# Side-chain swaps in a nanobody against a rhodanese-related sulfurtransferase

The target was a rhodanese-related sulfurtransferase, or possibly a single domain of one. The binding site lay mostly on helices, where hydrophobic side chains sat among polar and charged ones, with acidic loop residues nearby. All structures and binding effects described here came from calculation rather than experiment.

Target sequence: MDGEIGHEELEAILENGTDARVVDIRSPGAYERGHIPGSENVPLQQLVDDIEQFAGAERVVTVCPHGKSSVQAARLIASYEEFSGRAESFGPGLSAWDGPIESGRGEAETAGEGAGAPADEGPDAPF

Starting nanobody sequence: QVQLQESGGGLVQPGGSLRLSCAASGTKLEDNLVGWYRQAPGKERELVASIFSAGTTGYAESVEGRFTISRDNVKNTLYLQMNSLKPEDTAMYYCRDIDTDSWGQGTQVTVSS

Predicted structure:
Amino acid sequence: MDGEIGHEELEAILENGTDARVVDIRSPGAYERGHIPGSENVPLQQLVDDIEQFAGAERVVTVCPHGKSSVQAARLIASYEEFSGRAESFGPGLSAWDGPIESGRGEAETAGEGAGAPADEGPDAPF
Amino acid sequence: QVQLQESGGGLVQPGGSLRLSCAASGTKLEDNLVGWYRQAPGKERELVASIFSAGTTGYAESVEGRFTISRDNVKNTLYLQMNSLKPEDTAMYYCRDIDTDSWGQGTQVTVSS
Repeated sequence: MDGEIGHEELEAILENGTDARVVDIRSPGAYERGHIPGSENVPLQQLVDDIEQFAGAERVVTVCPHGKSSVQAARLIASYEEFSGRAESFGPGLSAWDGPIESGRGEAETAGEGAGAPADEGPDAPF
Repeated sequence: QVQLQESGGGLVQPGGSLRLSCAASGTKLEDNLVGWYRQAPGKERELVASIFSAGTTGYAESVEGRFTISRDNVKNTLYLQMNSLKPEDTAMYYCRDIDTDSWGQGTQVTVSS
């Protein structure tokens, strides 16, 4: 794993439109109820079953509610032999994210109220 | 100090089965990402199977459906059940605690053709 990143670096990634993939490992339901705009949903079981999707990726940042499962997911990606990029996790987690939140399929203007995911799905569901 | 000790390797005919064990001390396997790697002669070490602290498991495509990783939290022991073994599974198999980057000594698995 290439380390944990904080709010400032994640915000820079999202604003600059880099070739980084911001990967939300929560369940689809949790993602639809509120997620970081520009992130993609790759639920943890799908991530481990289809690790090959990260071959050739230059940078991956994993996200979960509290930062524990996303650290392990990033470590797994870094251990994949066909991956030569940077694998990092958002250490604070969604429960501590104070930036924009999008719900459903592109309702970014309603973010803010949905800071952090609801506590009902995913490997590290919030309390 | 993290210590990992593999056992259960050996010589087996194609189609046979083996169960590898990895006893751990100095770390709790239930809290960490842990897994099995293998290294065939002249090849790089590759991840074979993993299990997350939350229990999610993953497998290399070459072993999916034939190998099963599991963990006994009471014994603090990681297992790899290896079924339908093929000559290409011949390798030194290593237990790793990926969170602590700790490795065992390895156990040899040889599948005779």

Residues were numbered sequentially along each chain, not by an antibody scheme. The site's helices supplied the target's Leu44, Gln45, Val48, Asp49, Gln72, Arg75, Leu76 and Ser79, and its loops supplied Glu81 and Glu82. The binder initially met this surface with Leu33 in CDR1, several CDR2 residues, Asp99 in CDR3 and part of its framework. Each step made one swap in the working design, meaning the best binder so far, and was judged against it.

## Step 1: Asp99Asn

Asp99Asn, in the binder's CDR3, was predicted to be strongly deleterious. The aspartate had hydrogen-bonded to the target's Gln72 and lain against its Arg75, forming a salt bridge. The variant could not be placed on the target with confidence. Asparagine has nearly the same shape but no charge, so losing the ion pair was the likely cause. Asp99 stayed.

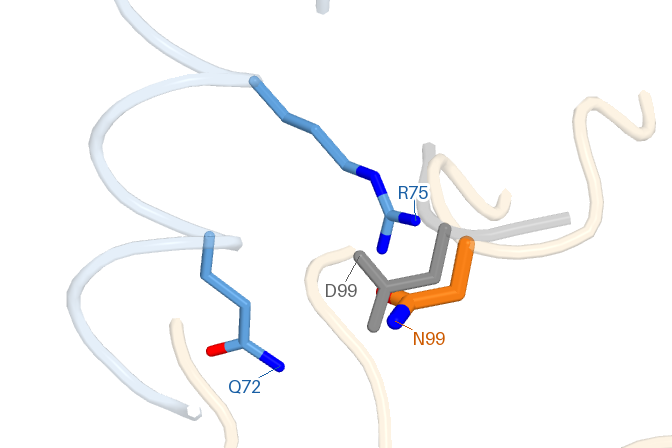
Asp99Asn laid onto the earlier pose, with the old side chain in gray, the new one in orange and the target's Gln72 and Arg75 in blue. In every panel, a dashed line is a polar contact in that particular model; the text goes by what most predictions agree on, which may be fewer bonds.

## Step 2: Gly58Phe

Gly58Phe, in CDR2, was predicted to be neutral. Glycine had only grazed the target's Val48, whereas the ring rested against both Val48 and Leu76. Meanwhile, the binder's Thr57 lost a backbone hydrogen bond to the target's Gln45, and its Glu64 moved away from the like-charged Asp49 on the target. Gains and losses may have cancelled, and the swap was not kept.

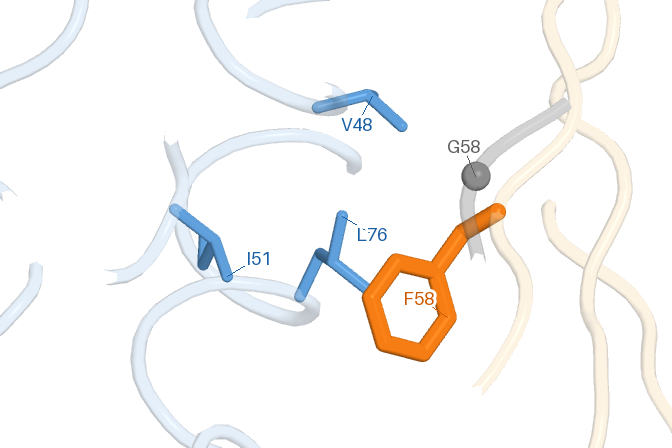
Gly58Phe beside the target's Val48, Ile51 and Leu76.

## Step 3: Ser50Phe

With Ser50Phe, also in CDR2, predicted affinity rose sharply. The small, polar serine had scarcely reached the target's Leu76. Phenylalanine covered Leu44, Val48 and Leu76 together, and burying this hydrophobic patch probably drove the gain.

The neighbors adjusted too. The binder's Phe52 gave up the target's Val48 and Leu76 and met Ser69, while the binder's Leu47 settled against Val48. The binder's Glu61 gained a backbone hydrogen bond to the target's Asp49, and its Thr57 lost the one to Gln45. This variant became the working design.

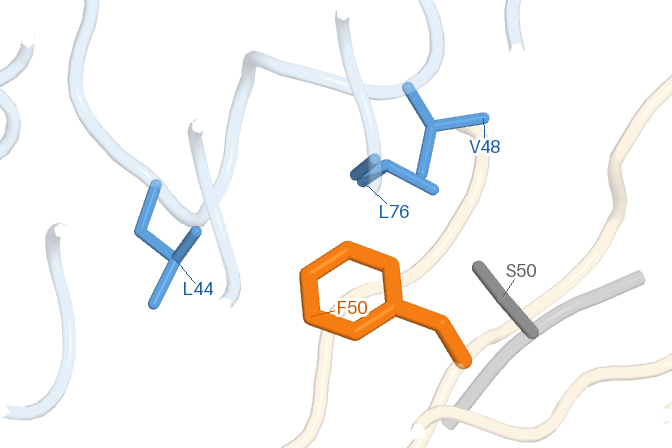
Ser50Phe with the target's Leu44, Val48 and Leu76.

## Step 4: Ala54Gln

Ala54Gln, in CDR2, was predicted to diminish binding greatly. Alanine had made only a glancing contact with the target's Gln72. Glutamine formed a hydrogen bond to the target's Ser69, but the binder's Leu33 came away from Arg75. The longer side chain may have shifted the binder at a cost that one new bond could not repay. Alanine was retained.

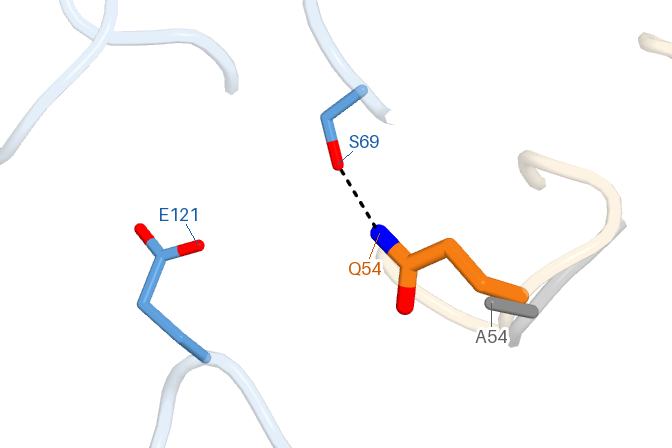
Ala54Gln near the target's Ser69 and Glu121, with the old binder laid onto the new pose.

## Step 5: Gly58Asp

Predicted affinity fell steeply with Gly58Asp. The binder's glycine had sat at the edge of the target's Val48, and with aspartate no reliable pose emerged. A carboxylate is costly to strip of water, so it plausibly suited this hydrophobic neighborhood less well than the ring tried in step 2. The working design was unchanged.

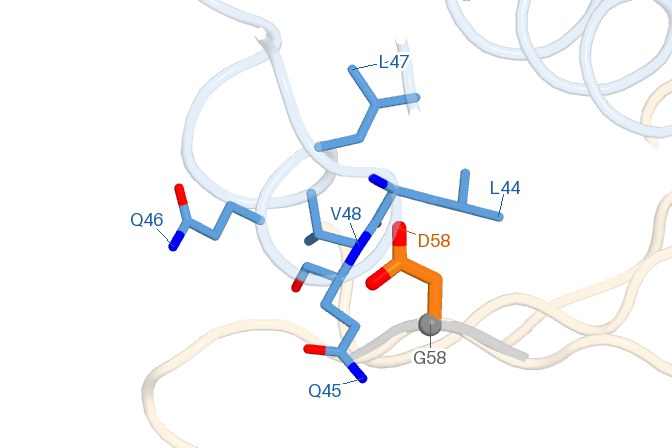
Gly58Asp laid onto the earlier pose, beside the target's Leu44, Gln45 and Val48.

## Step 6: Tyr59Gly

Tyr59Gly, in CDR2, was predicted to be highly damaging. Tyrosine had only brushed the target's Gln45, Val48 and Asp49, and glycine held no consistent contact. The effects spread further: the binder's Leu47 lost the target's Val48 and Leu76, and its Leu33 lost Arg75. In exchange, the binder's Phe52 returned to Val48 and Leu76, and its Asp31 made a backbone hydrogen bond to the target's Gln72.

This rearrangement suggested that the ring had supported the binder's own surface, which flexible glycine could not do. Tyr59 remained.

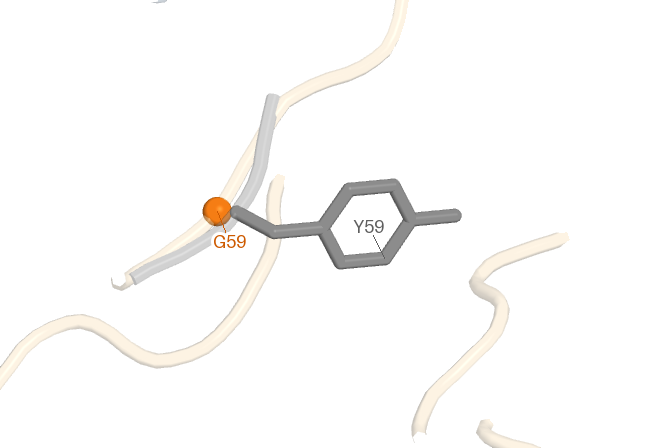
Tyr59Gly with the old binder laid onto the new pose and no target residue close enough to be drawn.

## Step 7: Asp99Phe

Asp99Phe was predicted to diminish binding severely. It removed the binder's salt bridge to the target's Arg75 and left the complex without a dependable pose. Aromatic rings can stack on arginine, but neither this ring nor the earlier amide replaced aspartate, which again pointed to a need for negative charge. The swap was discarded.

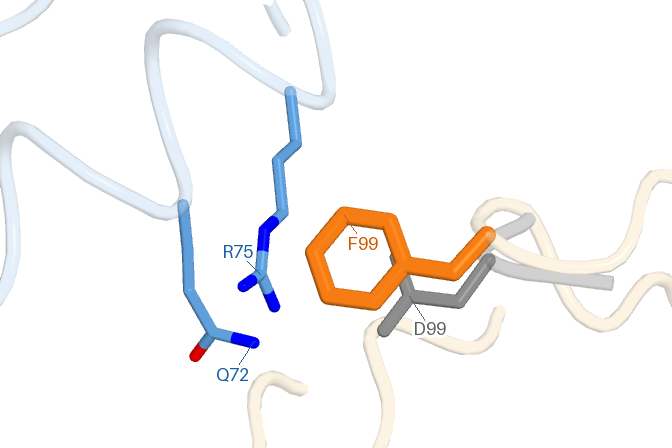
Asp99Phe laid onto the earlier pose, next to the target's Gln72 and Arg75.

## Step 8: Phe52Thr

Phe52Thr, in CDR2, was predicted to boost binding. The ring had pressed against the target's Leu44, Ser69, Gln72 and Ala73, while threonine only skimmed Leu44 and Gln72. The binder's Leu47 also lost contact with the target's Leu76.

These losses did not explain the gain. Possibly, with the binder's Phe50 already covering the hydrophobic patch, a second ring nearby had crowded the interface. Thr52 joined Phe50 in the working design.

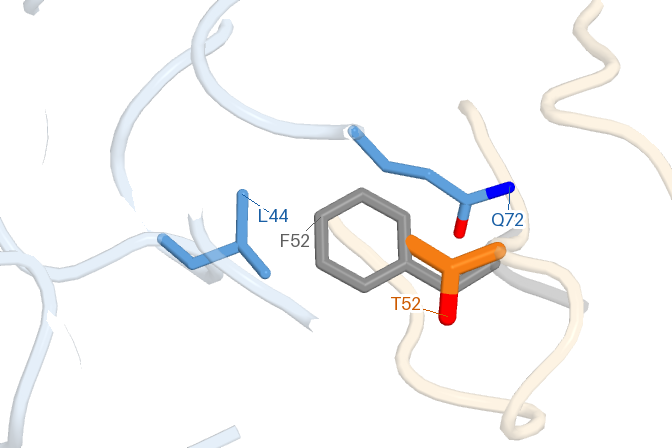
Phe52Thr with the target's Leu44 and Gln72, the old binder laid onto the new pose.

## Step 9: Ser53Gln

Predicted affinity fell with Ser53Gln, in CDR2. Serine had hydrogen-bonded to the target's Gln72 through both backbone and side-chain contacts, and glutamine kept only a faint touch. The binder's Thr52 gained packing on Gln72, and its Leu47 on the target's Leu76, but apparently too little to compensate. Glutamine can form hydrogen bonds, yet it was probably too long to preserve this close geometry. Serine stayed.

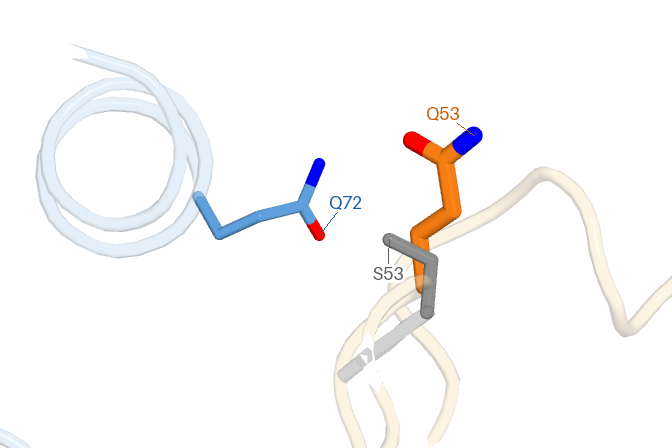
Ser53Gln beside the target's Gln72.

## Step 10: Tyr59Phe

Tyr59Phe was predicted to be tolerated, with no clear gain or loss. The binder's phenylalanine made the same light contacts as tyrosine with the target's Gln45, Val48 and Asp49. Taken with step 6, this implied that the ring mattered and the hydroxyl was dispensable. The working design kept tyrosine.

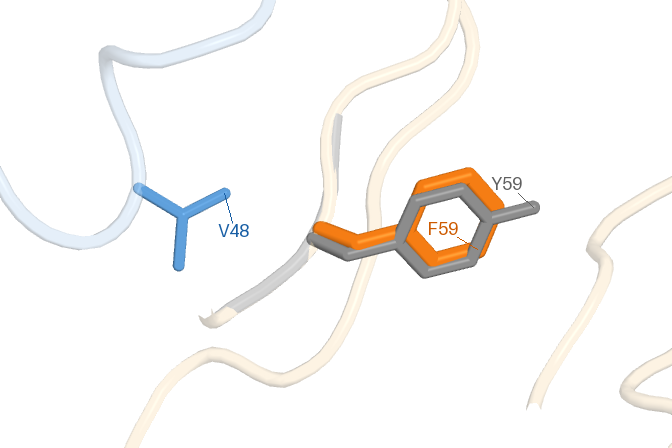
Tyr59Phe near the target's Val48.

## Step 11: Ser53Pro

For Ser53Pro, the prediction was a large drop in affinity. The binder's serine had been hydrogen-bonded to the target's Gln72, whereas the proline variant found no convincing position on the target. Proline lacks both a hydroxyl and a backbone NH, and it restricts the shape of a loop. Any of these could have disrupted the pairing that glutamine had also failed to maintain. The swap was dropped.

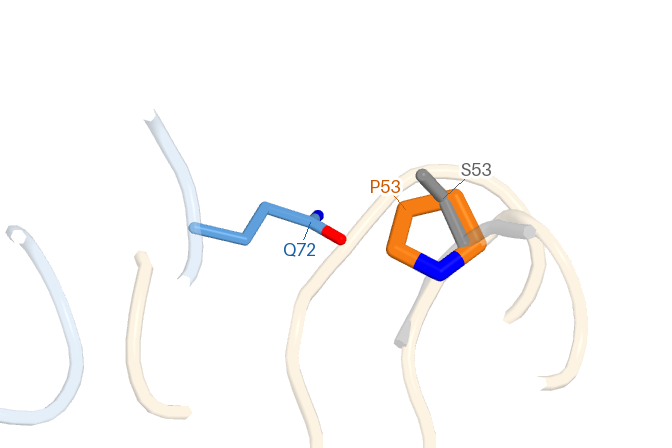
Ser53Pro laid onto the earlier pose, with the target's Gln72.

## Step 12: Gly58Thr

Gly58Thr was predicted to be very damaging. The binder's glycine had lightly touched the target's Gln45 and Val48, and the threonine variant's placement was uncertain.

Size alone was an incomplete explanation, since phenylalanine had been tolerated here. That swap, however, had preceded the binder's Phe50, which may since have taken up the room. Alternatively, polar threonine and aspartate may both have been poor neighbors for the target's Val48. Glycine was kept.

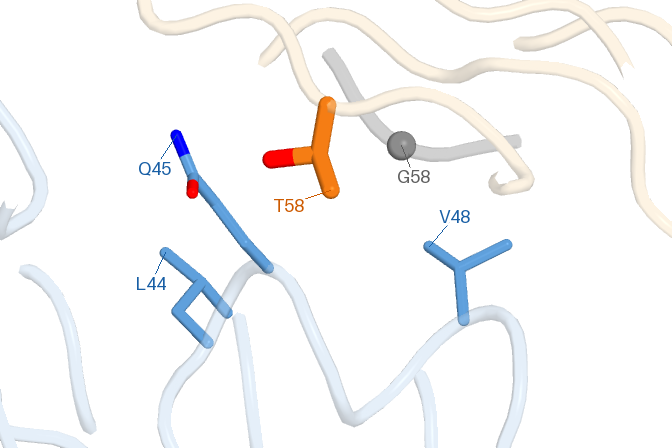
Gly58Thr alongside the target's Leu44, Gln45 and Val48.

## Step 13: Phe50Ser

Restoring the original serine with Phe50Ser made predicted affinity fall sharply. Close packing on the target's Leu44, Val48 and Leu76 dwindled to marginal contact with the last two. The binder's Glu61 also stopped resting on the target's Asp49, and its Glu64 drew near that same negative charge. The reversal mirrored step 3 and supported the importance of covering the patch. Phe50 remained.

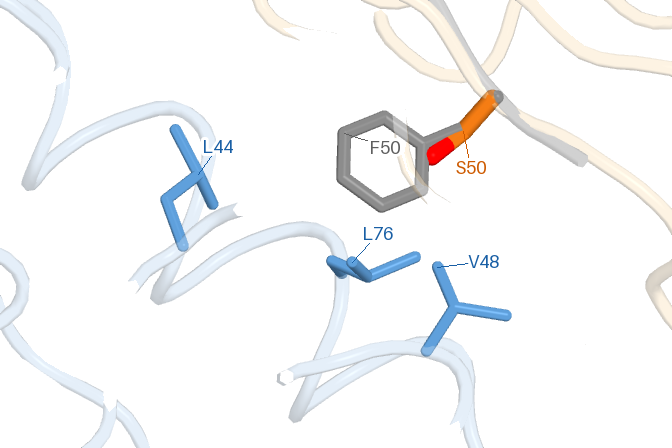
Phe50Ser facing the target's Leu44, Val48 and Leu76.

## Step 14: Phe50Tyr

Phe50Tyr was predicted to be strongly deleterious. Like phenylalanine, the binder's tyrosine lay against the target's Leu44, Val48 and Leu76, and it added a hydrogen bond to the backbone of Leu44. The contacts alone therefore did not account for the loss. Fitting a hydroxyl into a snug, nonpolar space may have cost more than the bond returned. The swap was not adopted.

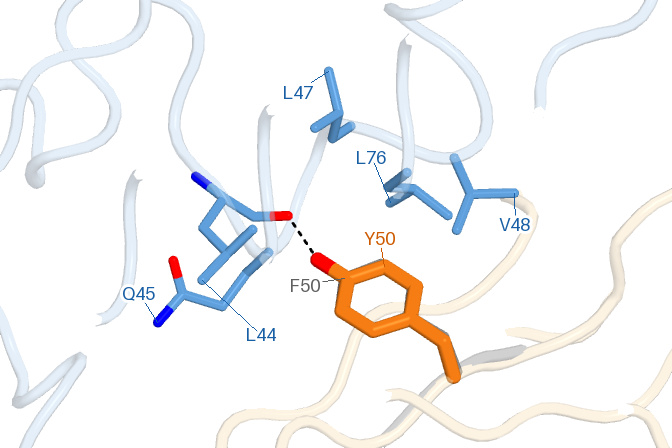
Phe50Tyr among the target's Leu44, Gln45, Leu47, Val48 and Leu76.

## Step 15: Thr57Ile

Predicted affinity held steady with Thr57Ile, in CDR2. Both residues just grazed the target's Gln45, although the binder's Thr52 now sat more closely against the target's Gln72. A side chain so little involved presumably had little to gain from becoming more hydrophobic. The working design retained Thr57.

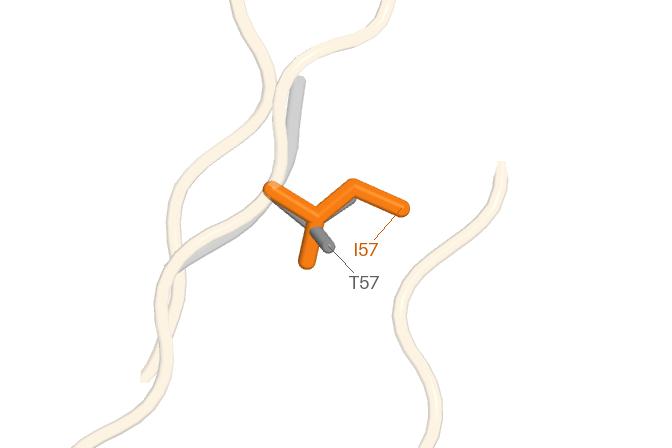
Thr57Ile, with no target residue near enough to be drawn.

## Step 16: Phe50Met

Phe50Met was predicted to diminish binding, though less than serine or tyrosine had. Methionine still reached the target's Leu44, Val48 and Leu76, but the binder's Glu61 lost its packing against the target's Asp49. A flexible, nonpolar chain probably suited the patch chemically while filling it less well than a rigid, flat ring. Phenylalanine stayed.

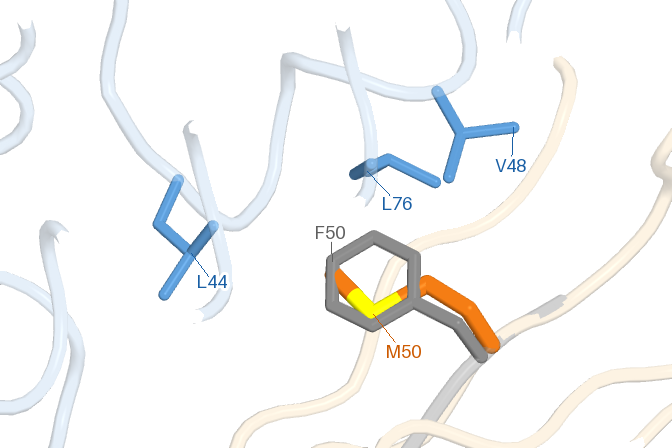
Phe50Met with the target's Leu44, Val48 and Leu76.

## Step 17: Thr56Ile

Thr56Ile, in CDR2, was predicted to be neutral. Threonine had rested on the target's Leu44 and Gln45, while isoleucine kept only Leu44, and the binder's Glu61 no longer leaned on the target's Asp49. A better hydrophobic match to leucine may have offset these losses. The swap was not carried forward.

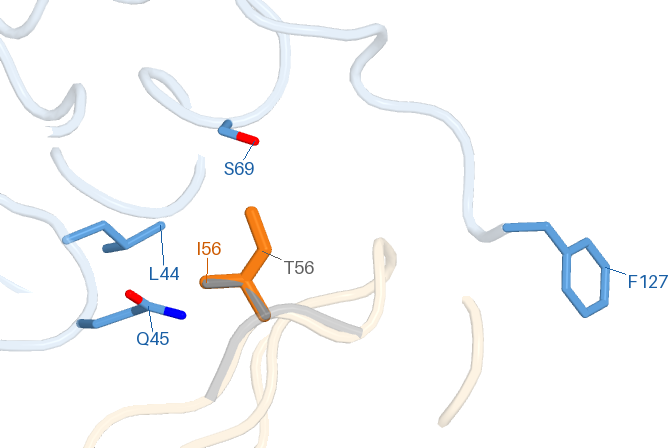
Thr56Ile near the target's Leu44, Gln45, Ser69 and Phe127.

## Step 18: Tyr59Gly

Tyr59Gly, now made in the working design that carried Thr52, again caused a steep fall in predicted affinity. Tyrosine had made only slight contact with the target's Gln45, Val48 and Asp49, yet without it no trustworthy pose was obtained. The same outcome in two backgrounds strengthened the inference that the ring helped shape the binding surface. Tyr59 was kept.

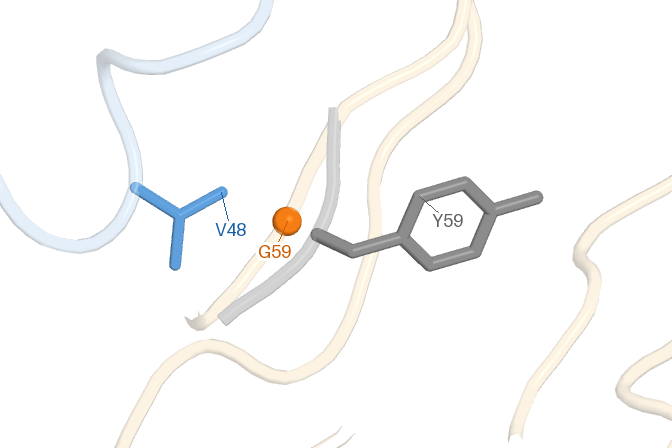
Tyr59Gly laid onto the earlier pose, near the target's Val48.

## The final design and what the target favored

The best design overall was the one reached in step 8, carrying Ser50Phe and Phe52Thr. Its predicted affinity was far above that of the starting nanobody, and its interface was modelled with confidence.

Final nanobody sequence: QVQLQESGGGLVQPGGSLRLSCAASGTKLEDNLVGWYRQAPGKERELVAFITSAGTTGYAESVEGRFTISRDNVKNTLYLQMNSLKPEDTAMYYCRDIDTDSWGQGTQVTVSS

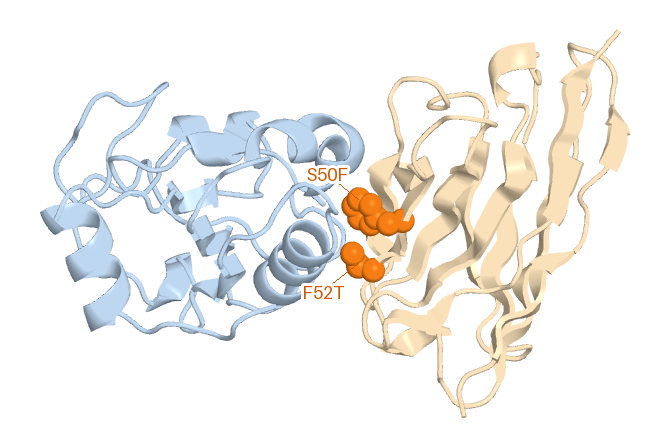
The whole final complex, with the target in pale blue, the binder in pale orange and the side chains that differ from the start as orange spheres.

The predictions favored a hydrophobic anchor supported by specific polar contacts. Phenylalanine at binder position 50 best covered the target's Leu44, Val48 and Leu76, with the binder's Leu33, Leu47 and Thr56 packing around it. With that ring present, the smaller threonine was preferred to phenylalanine at binder position 52. The target's Gln72 favored a short hydrogen-bonding serine at binder position 53, and its Arg75 favored the negative charge of aspartate at position 99.

Elsewhere in the binder, position 59 appeared to need a ring, either tyrosine or phenylalanine, while positions 56 and 57 each accepted isoleucine without benefit. The binder's Glu44 remained near the target's Glu81 and Glu82, and its Glu61 near the target's Asp49, but no swap tested whether these like charges carried a cost.

The predictions argued against serine, tyrosine or methionine at binder position 50, glutamine or proline at 53, glutamine at 54, aspartate or threonine at 58, glycine at 59 and neutral replacements at 99. An added hydrogen bond was no guarantee of tighter predicted binding. The modelled target favored a well-fitted nonpolar ring on its hydrophobic patch, with the pairings at its Gln72 and Arg75 left intact.